The surface this binder covered in the models was made mostly of loops, with a short stretch of strand, and it mixed charged side chains with hydrophobic ones. It belonged to a DUF982 domain-containing protein from an unclassified Mesorhizobium, and the binder was a 126-residue nanobody (VHH).

Target sequence: MRSKRFRKPVVVQPGRIDRDRVVASVFDAADVLLHEWPRPHSPMRRRALEACLAVLRDQKPPRIARQAFVTAAKDARILLRDPG

Starting nanobody: QVQLVESGGALVQPGGSLRLSCAASGFTFDLSFFRWYRQAPGKEREWVAAINSDGDYTTYEDSVKGRFTISRDDARNTVYLQMNSLKPEDTAVYYCAAYVLVWTDGGIGGRLDVHWGQGTQVTVSS

Computed backbone of the complex, before any changes:
């Protein structure tokens, strides 16, 4: 499970100012997308969840989910930091 | 060594304007994000504004929205808070906070280290 980690984490603020989330794995990304996403009907959220699922099924490397998550976070205006 | 130095605080009349600066050193500025906070006498420190690391997304506390603007100049390693239409309720010490992400590749998940300046006093009074 922890082998699905990102090389570089991503920081988002999905809700309250005191709840910054450091997203360091596919599991972290899926958790934020499922439970804390500010725009639950967004197509970018759906695409990011599908990317996470593909990684969990060992069909794609973790970086694919990371990129889809970053794209969704920019669209939702919650991306605070992406070190790349 | 991380340093944040706020400046630009002054005594101004209601309706006036001030520009606060936060000069930063000792960390990778262009990969960090920033918030301004303020603390009025006898009150808890409260969030005012935030800017992400790319500088393309800003957010504001409701009472300052439309009056305050956060910005960053990555070439000068400085964050600004432009404050217009100042009210007596804006009287506070203003603090810059830098958020630095620390991580190990593939290891335990990252953490945010928060660094604070010493603050700059803004007083809005007739």
């Amino acid at each position: 499970m922890r082998s699905k980690r990102f090389r570089k984490p991503v920081v988002v603020q999905p809700g309250r100012i005191d709840r910054d989330r450091v997203v360091a794995s596919v599991f972290d990304a899926a958790d934020v997308l499922l439970h804390e996403w500010p725009r639950p009907h967004s197509p970018m959220r759906r695409r990011a969840l599908e990317a996470c699922l593909a990684v969990l099924r060992d069909q794609k490397p973790p970086r694919i989910a990371r990129q889809a998550f970053v794209t969704a976070a920019k669209d939702a205006r919650i991306l605070l930091r992406d070190p790349g | 060594q991380v340093q944040l130095v706020e400046s630009g605080g002054a005594l101004v009349q209601p309706g006036g304007s001030l520009r606060l600066s936060c000069a930063a050193s000792g960390f990778t500025f262009d990969l960090s994000f920033f918030r301004w906070y303020r603390q009025a006498p006898g009150k808890e420190r409260e969030w005012v504004a935030a800017i992400n690391s790319d500088g393309d997304y800003t957010t504001y506390e409701d009472s300052v929205k439309g009056r305050f603007t956060i910005s960053r100049d990555d070439a000068r390693n400085t964050v600004y808070l432009q404050m217009n239409s100042l009210k007596p309720e804006d009287t506070a010490v203003y603090y810059c906070a830098a958020y630095v992400l620390v991580w190990t590749d593939g290891g335990i998940g990252g953490r945010l280290d928060v660094h604070w300046g010493q603050g700059t006093q803004v007083t809005v009074s007739s």

All structures and effects here were computed, and none was measured at the bench. Numbering runs sequentially along each chain and does not follow an antibody scheme. Each mutation was made in the working design, meaning the best nanobody up to that point.

The first mutant carried p.Trp103Leu in CDR3. The starting nanobody could not be placed reliably on the target, so the tryptophan had no assignable partners. With leucine, predicted binding got worse. This mutant could not be placed either, which left no structural explanation.

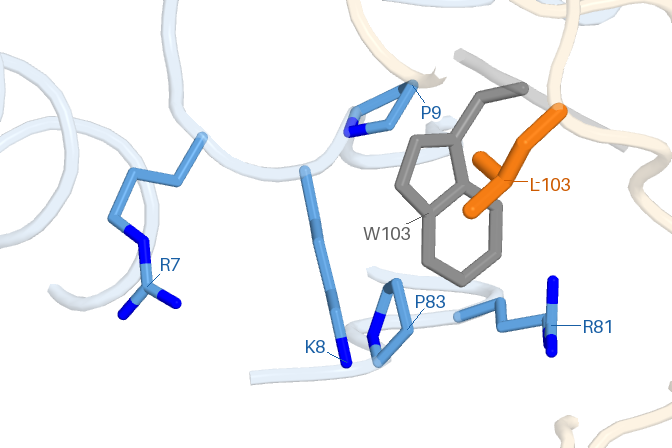
The site of p.Trp103Leu, with the old side chain in gray, the new one in orange, and target Arg7, Lys8, Pro9, Arg81 and Pro83 in blue. These views use one predicted model apiece and draw its polar contacts as dashes; the text goes by what most predictions agree on, which may be fewer bonds.

Next, p.Trp103Phe put a smaller aromatic ring in place of the same tryptophan. Computed affinity turned out lower. The binding mode remained uncertain, but aromatic character alone did not appear to substitute for the larger indole.

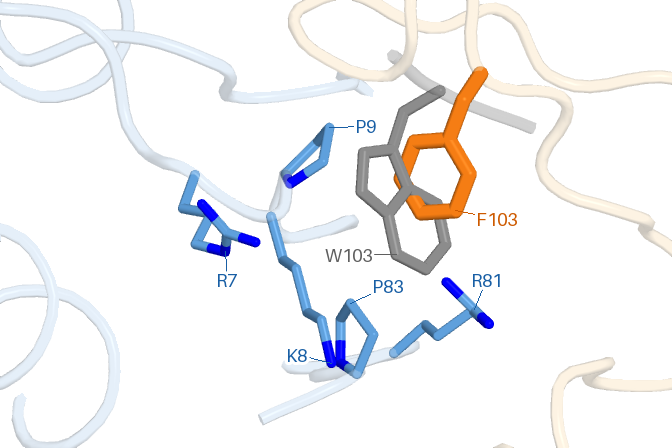
Binder p.Trp103Phe beside target Arg7, Lys8, Pro9, Arg81 and Pro83.

Also in CDR3, p.Leu112Asn exchanged a leucine with no established contacts for a polar residue of similar size. It yielded a binder predicted to be looser, again without a dependable complex to show why.

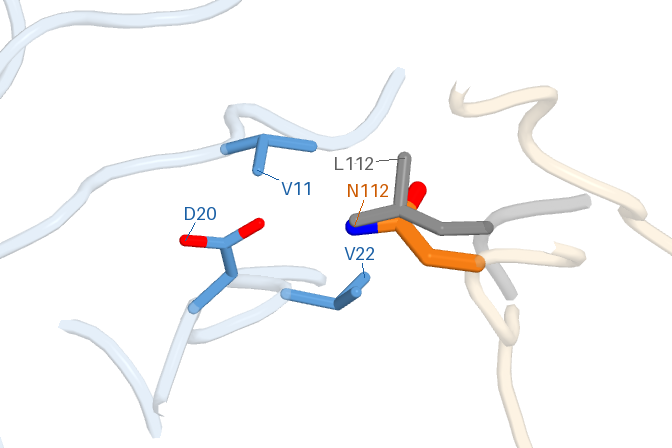
Binder p.Leu112Asn with target Val11, Asp20 and Val22.

In CDR1, p.Arg35Thr replaced a long, positive side chain, its partners likewise unknown, with a short, neutral one. The predicted outcome was a loss of affinity. There was no trustworthy geometry to interpret, and the starting sequence remained the working design.

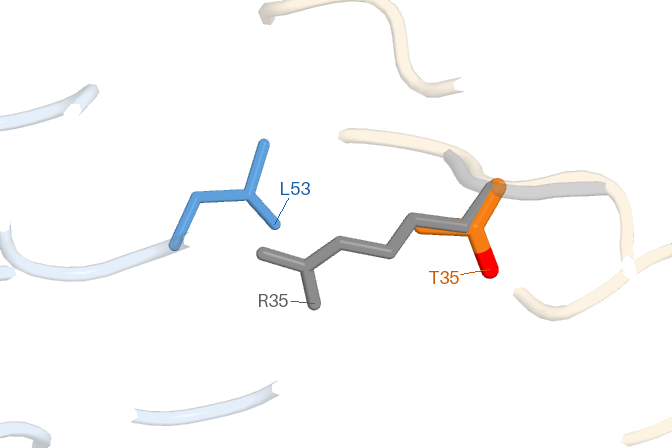
An overlay for binder p.Arg35Thr, with target Leu53 drawn.

The CDR3 mutation p.Ile108Thr kept a branched side chain but made it smaller and more polar. The isoleucine had no defined contacts. Here, modelled binding got better, and the mutation was carried forward. The nanobody now took up an interpretable position, yet Thr108 made no consistent contact with the target. An indirect effect on the loop was possible, but the contacts did not explain the gain.

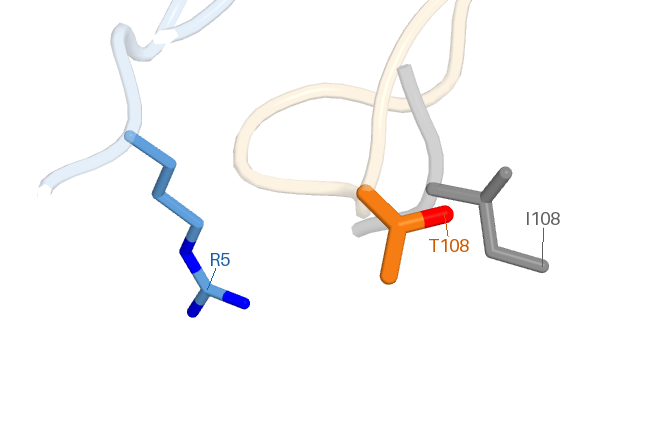
Binder p.Ile108Thr with target Arg5.

In this complex, Phe33 of CDR1 rested against target Val11, Leu80 and Arg81. Following p.Phe33Glu, predicted affinity turned out far lower, and the nanobody no longer had a clear placement. Glutamate can pair with arginine, but that probably could not make up for removing a broad ring from a largely hydrophobic patch.

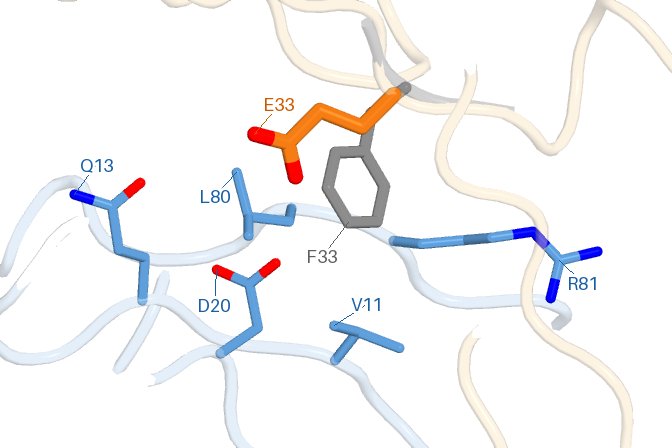
An overlay for binder p.Phe33Glu among target Val11, Gln13, Asp20, Leu80 and Arg81.

The mutation p.Asn52Asp altered a CDR2 residue that hydrogen-bonded to the backbone of target Leu79 and lay against Leu80. It yielded a much looser binder in the prediction, with no reliable complex. Aspartate has nearly the shape of asparagine, but it carries a charge and lacks the amide hydrogen-bond donor, so it plausibly made a poor partner for the target backbone.

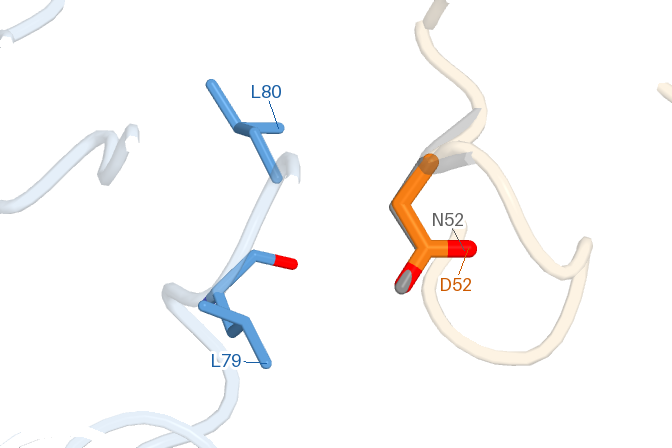
An overlay for binder p.Asn52Asp beside target Leu79 and Leu80.

Back in CDR1, p.Leu31Lys changed a residue whose contact was a hydrogen bond from its own backbone to target Arg81. The predicted outcome was a large gain of affinity, and Lys31 joined the working design. It kept that bond and also packed against Arg81, while binder Gly106 lost its backbone hydrogen bond to target Arg5. Lysine beside arginine looks unfavorable by charge alone, but its methylene chain may have supplied the packing while the amine pointed toward solvent.

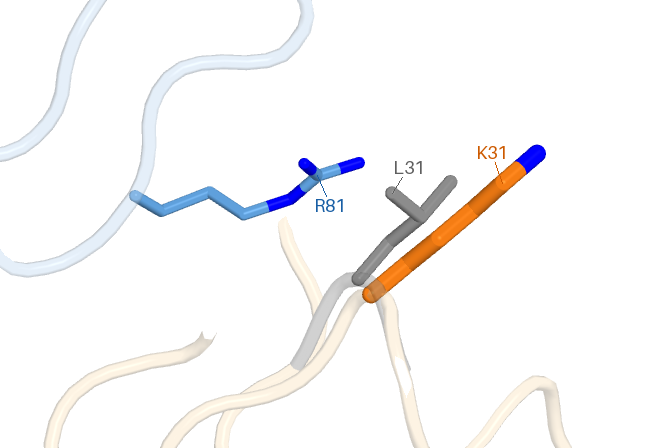
Binder p.Leu31Lys next to target Arg81.

With Lys31 in place, p.Asn52Asp was tried again, the asparagine still bonding to the target's Leu79 backbone and touching Leu80. Predicted binding got much worse, and the placement became uncertain. The gain in CDR1 apparently could not cover for the missing amide.

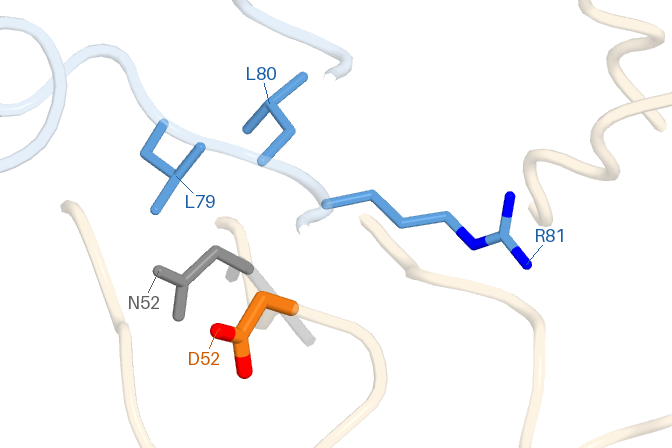
Binder p.Asn52Asp with target Leu79, Leu80 and Arg81.

Then p.Lys31Thr shortened the side chain lying against target Arg81. Computed affinity turned out lower, so lysine stayed. Thr31 retained both the backbone hydrogen bond and the packing, but binder Leu101 lost touch with Arg81. Since lysine outperformed leucine as well, its long, unbranched chain may have accommodated the arginine better than either branched residue.

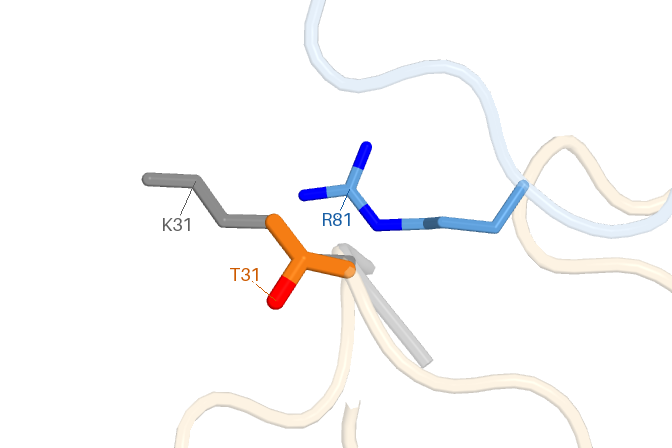
Binder p.Lys31Thr next to target Arg81.

Gly110 in CDR3 only grazed target Val22, and p.Gly110Tyr gave it a large aromatic side chain. This yielded a binder expected to be far looser. Tyr110 did pack against target Val22 and Ala24, and the backbone of binder Thr108 gained a hydrogen bond to target Arg5. However, binder Leu101 came away from target Val11, Val22 and Arg81, which suggested that the new contacts had displaced more valuable ones.

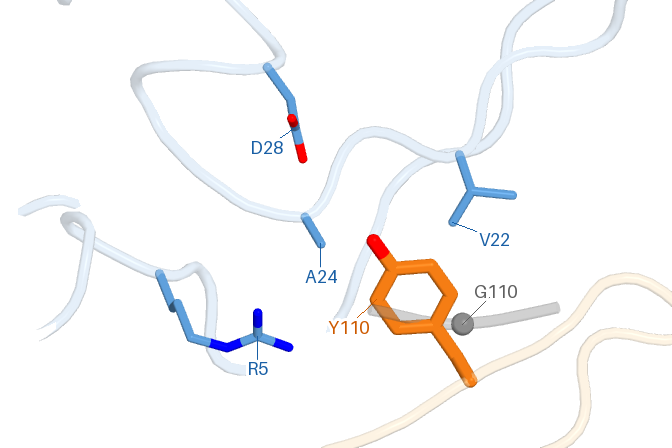
Binder p.Gly110Tyr with target Arg5, Val22, Ala24 and Asp28.

At the same glycine, with its marginal contact to target Val22, p.Gly110Trp introduced a bigger ring system. The predicted outcome was a loss of affinity, though less severe than with tyrosine. Trp110 settled on target Lys8 and Pro9, binder Trp103 lost those very partners, and binder Leu101 lost target Arg81. Both aromatic replacements therefore seemed to disturb packing that CDR3 already had.

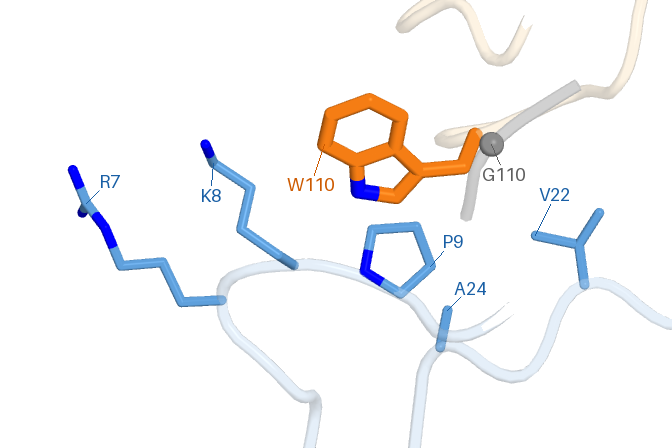
Binder p.Gly110Trp with target Arg7, Lys8, Pro9, Val22 and Ala24.

In the working design, Trp103 lay against target Lys8, Pro9 and Pro83. When it came to p.Trp103Glu, modelled binding got worse. The glutamate only brushed target Pro9 and Arg81. Binder Lys31 also stopped packing against Arg81, and binder Leu101 lost target Val11 and Pro83. Proline rings pack well against a broad indole face, which could also explain why leucine and phenylalanine had fallen short.

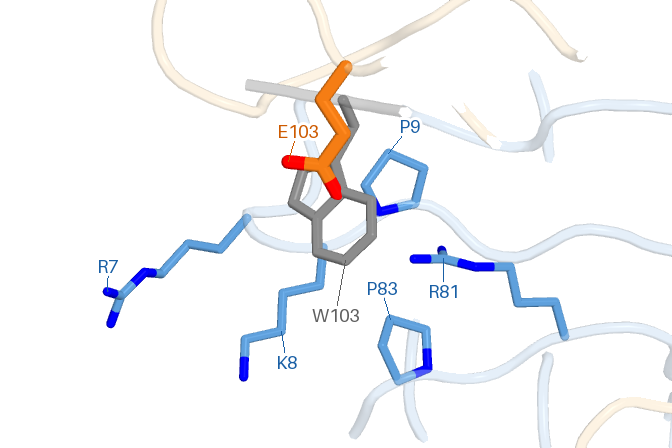
Binder p.Trp103Glu beside target Arg7, Lys8, Pro9, Arg81 and Pro83.

The mutation p.Arg35Lys kept the charge of a residue that hydrogen-bonded to target Gln13, touched Ile17 and formed a salt bridge with Asp20. Predicted affinity turned out higher, and the mutation was kept. Lys35 gave up Gln13 and Ile17 but bridged to both Asp18 and Asp20. In the binder framework, Trp47 gained packing against target Arg16 and Asp18, and Asp62 gained a salt bridge to Arg16, while Leu112 in CDR3 lost target Asp20. Taken with the threonine result, this suggested that positive charge mattered here, and that the slimmer lysine let the framework sit closer to the target loop.

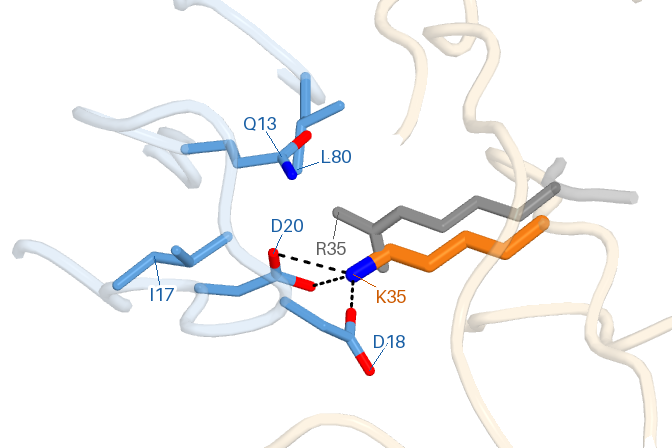
Binder p.Arg35Lys among target Gln13, Ile17, Asp18, Asp20 and Leu80.

Leu101 in CDR3 was now nestled among target Pro9, Val11, Arg81 and Pro83. Applying p.Leu101Phe yielded a far looser binder by computation, with no dependable binding mode. The site probably had too little room for a rigid ring, even a hydrophobic one.

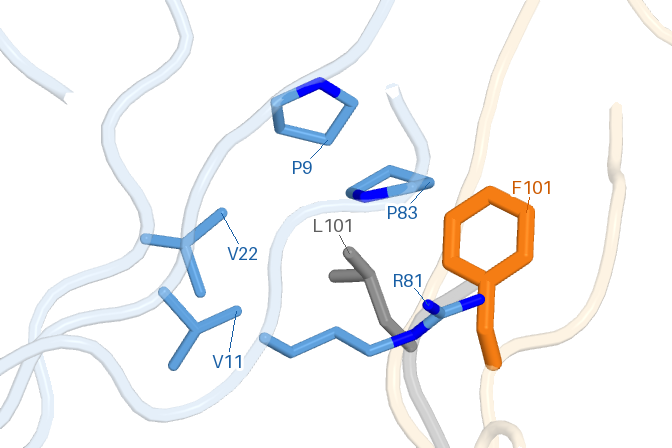
An overlay for binder p.Leu101Phe with target Pro9, Val11, Val22, Arg81 and Pro83.

With p.Phe33Val, a small hydrophobic residue replaced the ring that spanned target Val11, Leu80 and Arg81. The predicted outcome was a large loss of affinity, and the complex became uncertain. Valine was presumably too short to reach across that patch.

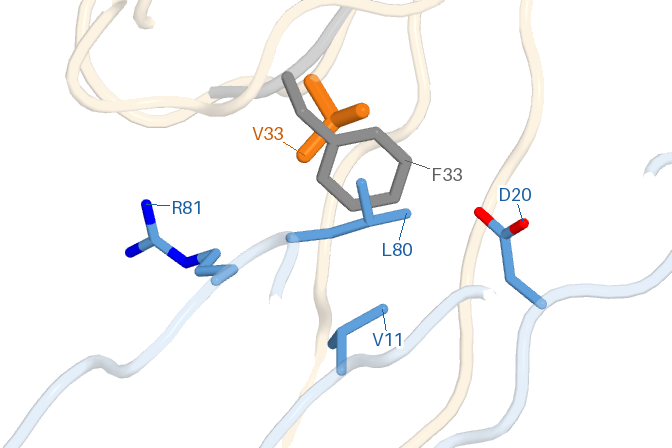
Binder p.Phe33Val with target Val11, Asp20, Leu80 and Arg81.

The mutation p.Phe33Tyr added a hydroxyl to that same ring over target Val11, Leu80 and Arg81. Predicted binding stayed about where it was, and phenylalanine was retained. Tyr33 preserved the packing, reached target Asp20 and hydrogen-bonded to it. The new bond may have only repaid the cost of taking the polar groups out of water, with the ring still doing most of the work.

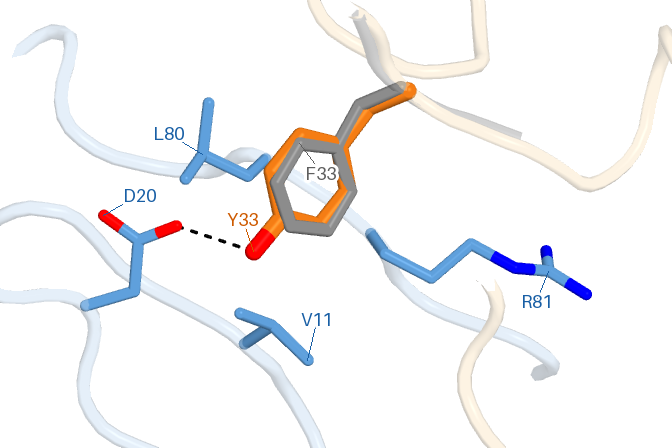
Binder p.Phe33Tyr with target Val11, Asp20, Leu80 and Arg81.

In the Lys35 background, p.Asn52Asp once more replaced the amide that bonded to the target's Leu79 backbone and leaned on Leu80. Computed affinity turned out far lower, with no clear placement on the target. The same result in three backgrounds pointed to a local need for the neutral amide.

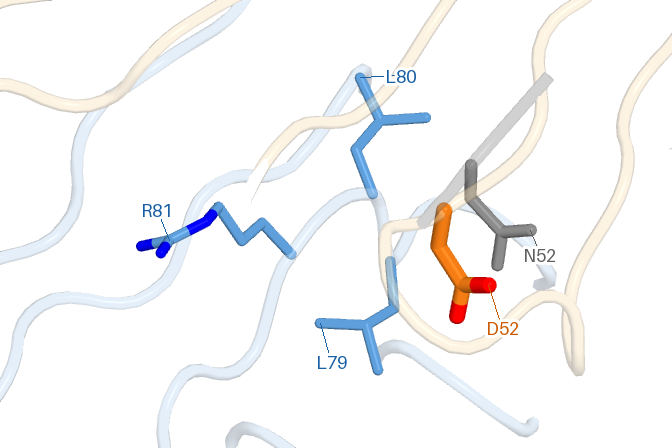
Binder p.Asn52Asp alongside target Leu79, Leu80 and Arg81.

Tyr57 in CDR2 hydrogen-bonded to the backbone of target Arg77 and packed against Arg77 and Ile78. Applying p.Tyr57Pro yielded a binder predicted to be much looser, and it could not be positioned reliably. Proline removed both the aromatic ring and the hydroxyl and also restricted the backbone, so any of these could have contributed.

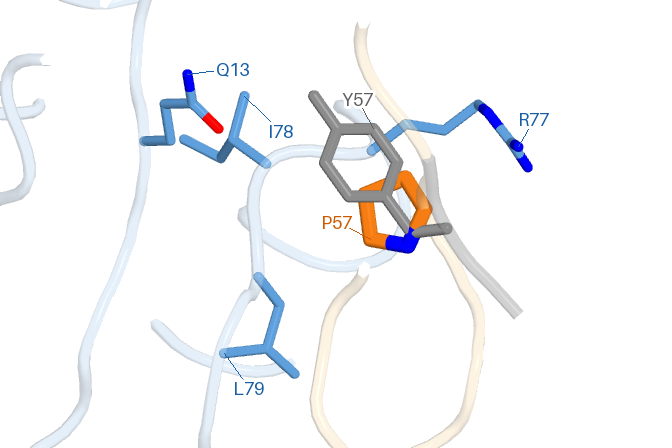
An overlay for binder p.Tyr57Pro with target Gln13, Arg77, Ile78 and Leu79.

The best design overall combined p.Ile108Thr, p.Leu31Lys and p.Arg35Lys. It was predicted to bind far better than the starting nanobody, and its interface was modelled with confidence.

Final nanobody: QVQLVESGGALVQPGGSLRLSCAASGFTFDKSFFKWYRQAPGKEREWVAAINSDGDYTTYEDSVKGRFTISRDDARNTVYLQMNSLKPEDTAVYYCAAYVLVWTDGGTGGRLDVHWGQGTQVTVSS

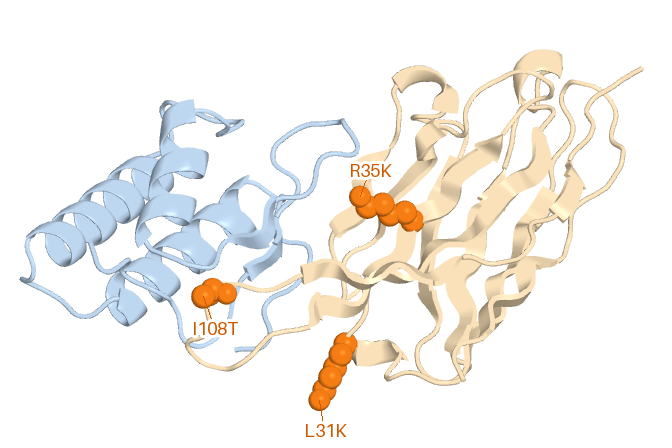
The whole final complex, with the target in pale blue, the binder in pale orange, and the side chains from p.Leu31Lys, p.Arg35Lys and p.Ile108Thr as orange spheres.

For this target, the predictions favored a closely fitted hydrophobic center. That meant an aromatic ring, phenylalanine or tyrosine, at binder position 33 over target Val11, Leu80 and Arg81. It also meant leucine at 101 among target Pro9, Val11, Arg81 and Pro83, and tryptophan at 103 against target Lys8 and the two prolines. Binder Leu112, which ended up against target Val11 and Val22, was preferred to asparagine.

Around that center, they favored lysine at 35 facing target Asp18 and Asp20, and lysine at 31 along target Arg81. In CDR2, Asn52 and Tyr57 supplied hydrogen bonds to the target backbone. Threonine was preferred to isoleucine at 108, for no evident structural reason. Binder Tyr37, Trp47 and Asp62 met the target loop from Arg16 to Asp18, binder Ser53 bonded to target Leu80, and CDR3 residues Asp105 to Gly107 engaged target Arg5 and Arg7, although none of these was tested by mutation.

The changes to avoid, by these predictions, were acidic residues at binder positions 33, 52 and 103, smaller side chains at 33 and 103, threonine at 31 or 35, proline at 57, and aromatic bulk at 101 or 110. At position 110 the models favored leaving the glycine alone, since the contacts gained by a large ring came with losses elsewhere in CDR3.